# Nanobody mutations against a bacterial PIN domain protein

The nanobody covered a largely helical surface of a bacterial PIN domain-containing protein, where arginines flanked a hydrophobic patch. Nothing was tested at the bench: all structures and effects on binding were computed.

Target sequence: MPGITFDAGGLIAVDRHERRITVLLARASETRARVTIPASVLAQAIRKPERQVRLARLIRQPTTDVIDLDRVDATHVGRLLAVSGTADIVDAHVVVCARRAHQRVVTSDPDDLLRLDPSLEVLVV

Starting nanobody: DVQLVESGGGLVQPGGSLRLSCAYSGSTSNIYFMDWYRQAPGKERELVAGIGIGDSNYADSTNYADSVKGRFTISRDSAKNTVYLQMNSLKPEDTAVYYCNAFSLDGIDFYDYWGQGTQVTVSS

A model of the two together, with the target as the first chain:
């Protein structure tokens, strides 16, 4: 049952209460869709968590999976970077998580993700 | 599927006005936002104005880029499934291809539909 994976641009859109992501999250809640957040993405999006109440609410949802960059995923990330000739670990972690979950990636800038995996499905916000 | 047909572009003098139209058809019940974007040569496509569609909390809410506030007005005629962009006090900087966009959701499946674009040229 597919859900959605966030990159940092997607989480920043949540933090800013942007209208596309607000509608998408309301629909995800109504359909109980799974949300995947790579923990590496949180490092890019969180600065003052006490002020980022919308991110905190999203992270706490029972349908949200926060995925660590563990040893297995680090290996997958490293191989993806080597094959693509790129260096962005967090973008590669997003791709690895989204592939495994069979999910589309919510992003504000799809070009770097599509460079890593041209077959990746994206939702541009 | 959603089909979008833009019209109303053209050549106009600085200070002039144009009205763009976007007729939408097909699977329209899932449309949440109708937006106008523009792309000038050598620049990225940018949001100009948007309006909420349907009977949601967003219906008829509008938003504008700072560069067009007070000069452009987005509106819709739901009976005709048409969105309008009234462009007043046009400047050479407004020269671009203007694209109509429909943002729709079916469950969590998220779709953007785009028109072919219509050229607006502001030149003396």

Numbering ran sequentially along each chain, without an antibody scheme. Initially, the binder's Tyr32, Phe33, Tyr58 and Leu105 surrounded target Val23. Binder Asp35 formed salt bridges with target Arg19 and Arg20, Asp112 with target Arg20, and Asp109 with target Arg104. Each design was made from, and compared with, the best so far, called the reference.

## Around target His17, Arg19 and Arg20

In silico, the Asn57Glu design's affinity improved over the starting nanobody. Asn57, in CDR2, had no steady partner, whereas glutamate hydrogen-bonded to target His17, perhaps thanks to its longer reach. Neighboring binder Tyr58 also gained packing against target Arg19 and Thr22. This design became the reference.

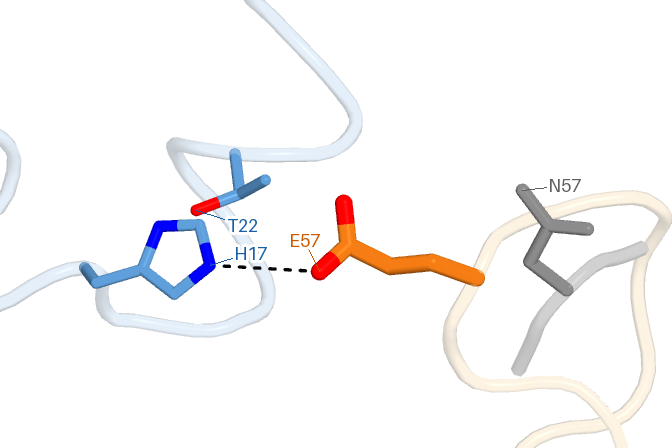
Asn57Glu near target His17 and Thr22, with the old side chain gray, the new one orange and target residues blue. Each close-up shows one of several predicted models, with close polar atoms joined by dashes; a bond that most other predictions lack is treated as absent in the text.

Next to the reference, Phe103Glu in CDR3 was predicted to bind about equally well. The ring had rested on target Arg20 and Leu123; glutamate instead formed a salt bridge with target Arg19. The pose shifted, and binder Asn101 lost its hydrogen bond to target Arg20. Gains and losses apparently balanced, and Phe103 stayed.

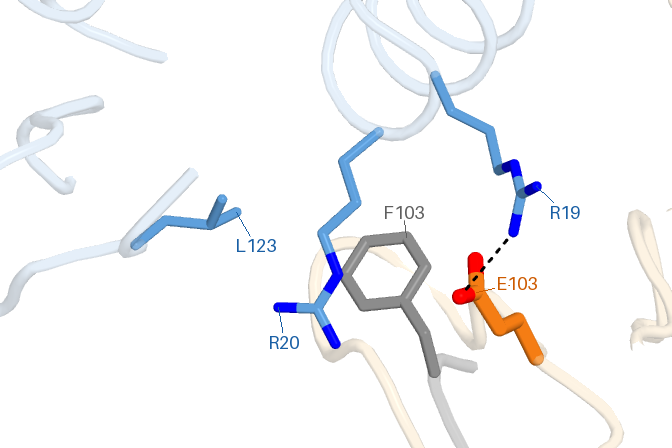
Phe103Glu with target Arg19, Arg20 and Leu123.

The modelled interface after Phe33Tyr in CDR1 was plausibly less stable. Either ring lay against target Arg19 and Val23, so the direct contacts did not explain the decline. The hydroxyl gained no hydrogen bond to the target, and some packing elsewhere disappeared, including binder Tyr58 against target Arg19.

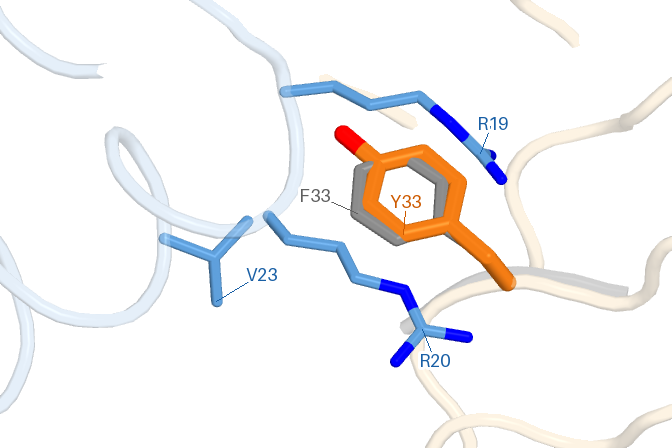
Phe33Tyr with target Arg19, Arg20 and Val23.

## CDR3, CDR1 and the target's arginines

Computed affinity fell sharply with Asp109Tyr in CDR3. Aspartate had formed a salt bridge with target Arg104, and with tyrosine the binder could not be placed reliably. A bulky, neutral ring was probably a poor substitute for that charge pair.

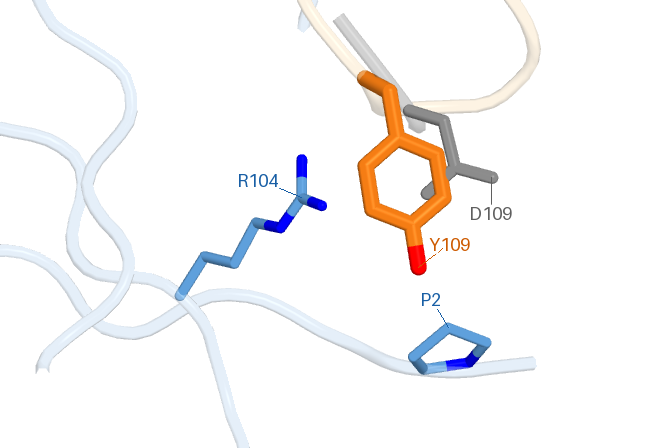
Asp109Tyr with target Pro2 and Arg104.

Phe103Ile was predicted to bind far worse than the reference. Phenylalanine had lain against target Arg20 and Leu123, while isoleucine gave no dependable pose. Since glutamate had been tolerated here, a ring was not essential. Branched isoleucine may have suffered from offering the arginines neither a flat face nor an opposite charge.

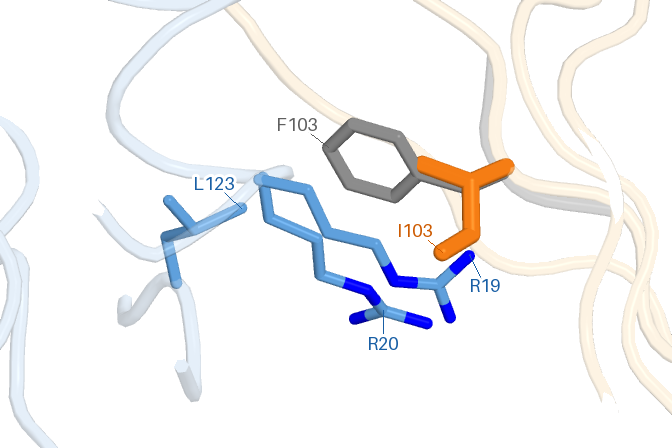
Phe103Ile laid onto the reference pose, with target Arg19, Arg20 and Leu123.

After Tyr32Lys in CDR1, the computed interface looked less stable. Tyrosine had leaned on target Val23 and Arg27. Lysine gave up that packing and brought a positive charge close to the same arginine, which likely repelled it.

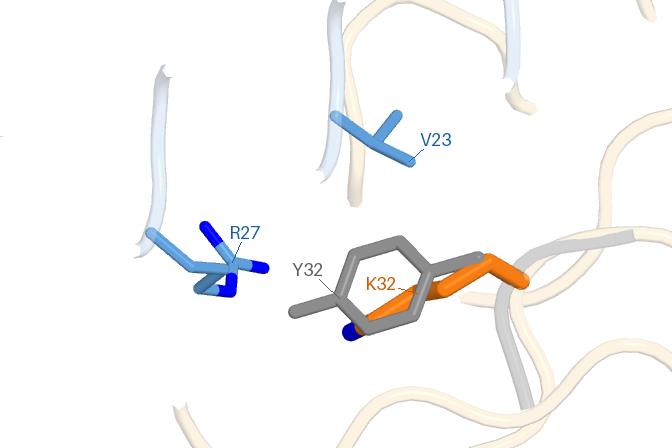
Tyr32Lys with target Val23 and Arg27.

## Along the target helix

Tyr58Phe in CDR2 improved affinity in silico. Both rings covered target Arg19, Thr22 and Val23, suggesting that the hydroxyl was dispensable. Elsewhere, binder Phe33 gained contact with target Arg20, and binder Phe110 gained a backbone hydrogen bond with target Arg104. Asn57Glu + Tyr58Phe became the reference.

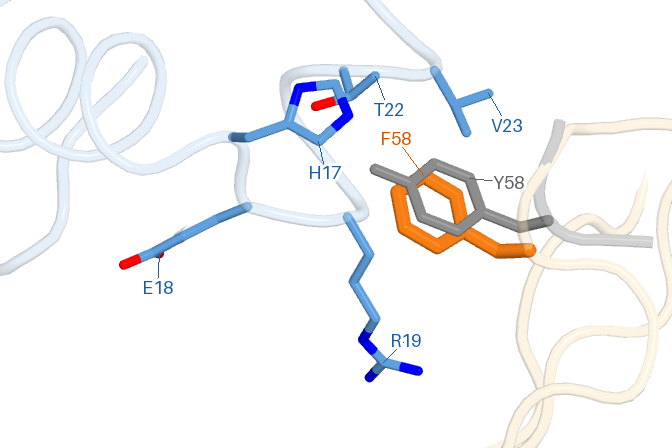
Tyr58Phe with target His17, Arg19, Thr22 and Val23.

Phe103Ile, made on this new reference, was again predicted to bind far worse. The ring's contacts with target Arg20 and Leu123 gave way to a complex too uncertain to interpret, so the change in CDR2 had not made isoleucine acceptable.

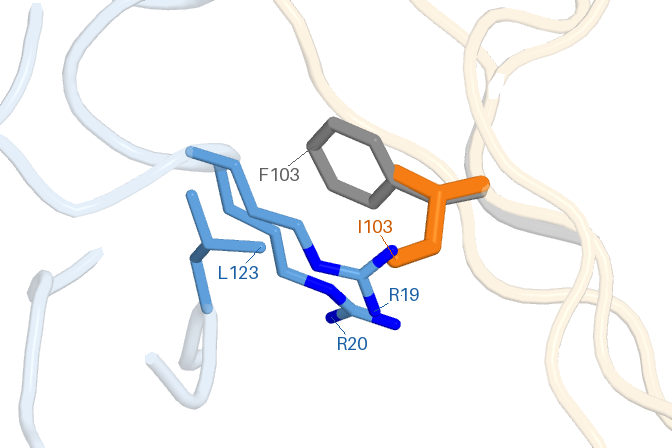
Phe103Ile overlaid on the reference pose, beside target Arg19, Arg20 and Leu123.

The modelled interface after Glu57Arg was plausibly less stable. Glutamate's hydrogen bond to target His17 vanished, and arginine only grazed target Ala26. Together with the original asparagine, this suggested that the position needed a hydrogen-bond acceptor with enough reach, rather than length alone.

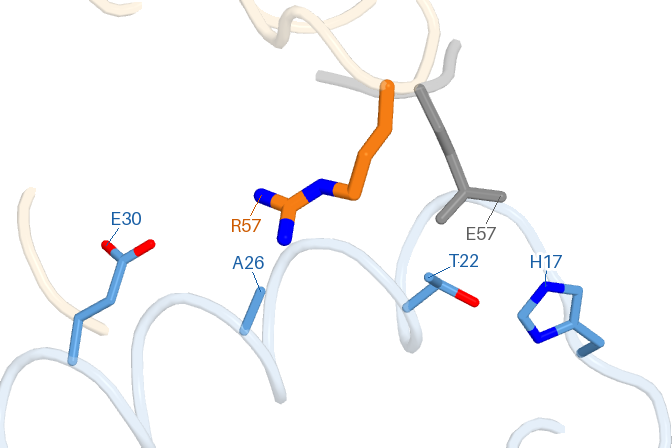
Glu57Arg with target His17, Thr22, Ala26 and Glu30.

With Gly107Lys in CDR3, predicted affinity declined steeply. Glycine had brushed target Arg27 and Thr31, and lysine made similarly faint contact with target Met1 and Arg27. Binder Phe58, Phe103 and Ile108 each lost some packing. Positive charge near the arginine, or the loss of glycine's backbone freedom, may have unsettled the loop.

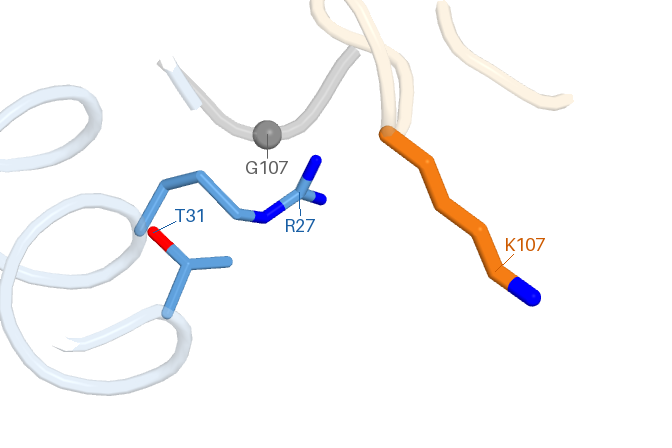
Gly107Lys with target Arg27 and Thr31.

## Target Arg19 and the hydrophobic patch

Next to the reference, Asp35Tyr in CDR1 was expected to bind far worse. Aspartate had paired with target Arg19, and the tyrosine design had no trustworthy pose. Either the lost charge or the added bulk could have been responsible.

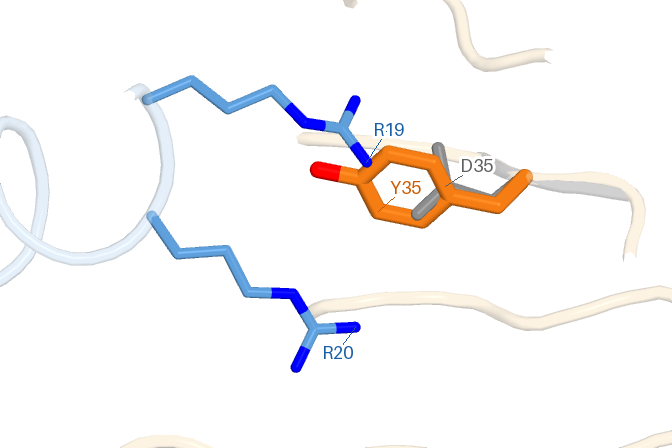
Asp35Tyr laid onto the reference pose, with target Arg19 and Arg20.

Gly50Ser in CDR2 left the modelled interface plausibly less stable. Glycine had scarcely reached target Arg19, whereas serine hydrogen-bonded to it. However, the pose shifted, separating binder Glu57 from target His17 and binder Phe58 from target Arg19. The new bond and some fresh packing apparently did not repay those losses.

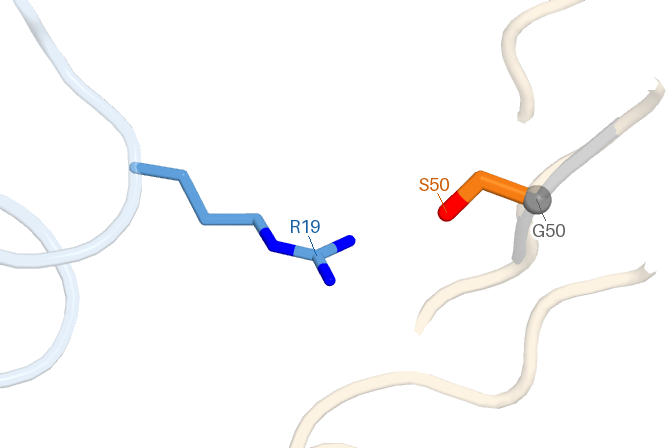
Gly50Ser beside target Arg19, with the old binder laid onto the new pose.

In silico, Asp35Asn lowered affinity greatly. Where aspartate had held a salt bridge to target Arg19, asparagine yielded no credible binding arrangement. Because asparagine is nearly the same size but neutral, the missing charge was the likeliest explanation common to this design and Asp35Tyr.

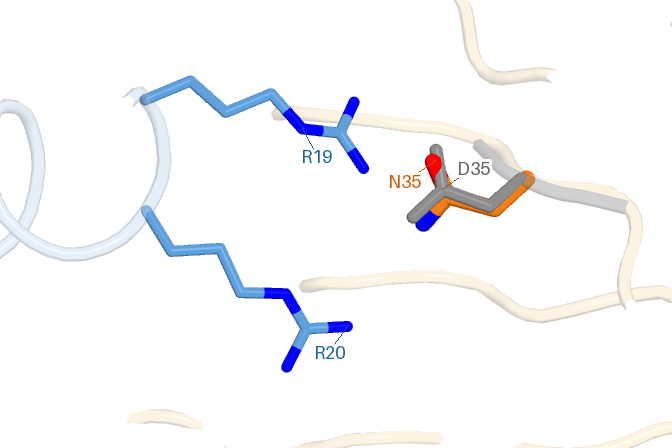
Asp35Asn laid onto the reference pose, with target Arg19 and Arg20.

Phe58Ala was predicted to bind far worse than the reference. The ring had spanned target Arg19, Thr22 and Val23, and with only a methyl group left, the binder's placement became uncertain. Tyrosine and phenylalanine had both supported the complex, so a broad packing surface probably mattered here.

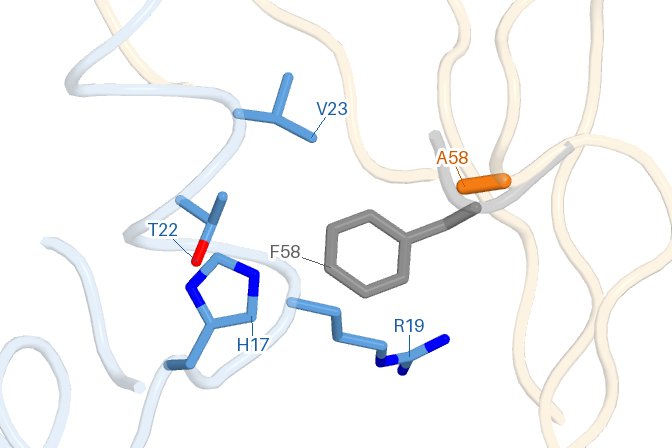
Phe58Ala laid onto the reference pose, with target His17, Arg19, Thr22 and Val23.

After Ile108Leu in CDR3, the computed interface was plausibly far more stable. Isoleucine had touched target Pro2, Gly3, Ala28 and Ala33. Leucine settled against target Met1, Leu24, Arg27 and Ala28 and made a backbone hydrogen bond with target Arg104. Branching farther from the backbone may have let it fit the helix more closely. Binder Tyr32 also gained a hydrogen bond to target Arg27, and binder Phe110 reached target Arg20 and Val124, although binder Phe33, Asn101 and Phe103 lost contacts. The mutation was kept.

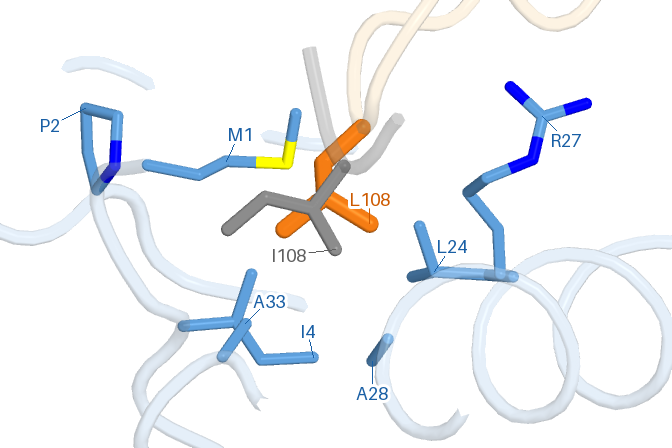
Ile108Leu with target Met1, Pro2, Leu24, Arg27, Ala28 and Ala33.

## The whole interface

The best design overall was Asn57Glu + Tyr58Phe + Ile108Leu. It had a well-defined modelled interface and was predicted to bind far better than the starting nanobody.

Final nanobody: DVQLVESGGGLVQPGGSLRLSCAYSGSTSNIYFMDWYRQAPGKERELVAGIGIGDSEFADSTNYADSVKGRFTISRDSAKNTVYLQMNSLKPEDTAVYYCNAFSLDGLDFYDYWGQGTQVTVSS

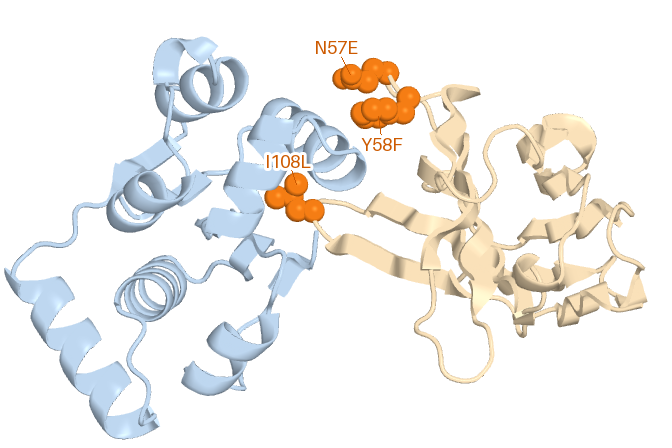
The final complex, with the target pale blue, the binder pale orange and the mutated side chains as orange spheres.

The predictions favored acidic binder residues facing this basic surface: Asp35 for target Arg19, Asp109 for target Arg104, and Glu57 for target His17. They also favored a plain aromatic ring at binder position 58, over target Arg19, Thr22 and Val23, and leucine at 108, against target Leu24 and Ala28. Elsewhere in the binder, phenylalanine was preferred at 33 and tyrosine at 32, while 103 accepted phenylalanine or glutamate. Binder Leu105 and Phe110 supplied hydrophobic packing and Asp112 paired with target Arg20, though none of these was varied.

The predictions argued against positive charge at binder positions 32, 57 and 107, removing the acid at 35 or 109, isoleucine at 103, and trimming away the ring at 58. They also favored keeping glycine at 50, where an added hydrogen bond came with a shifted pose and the loss of existing contacts.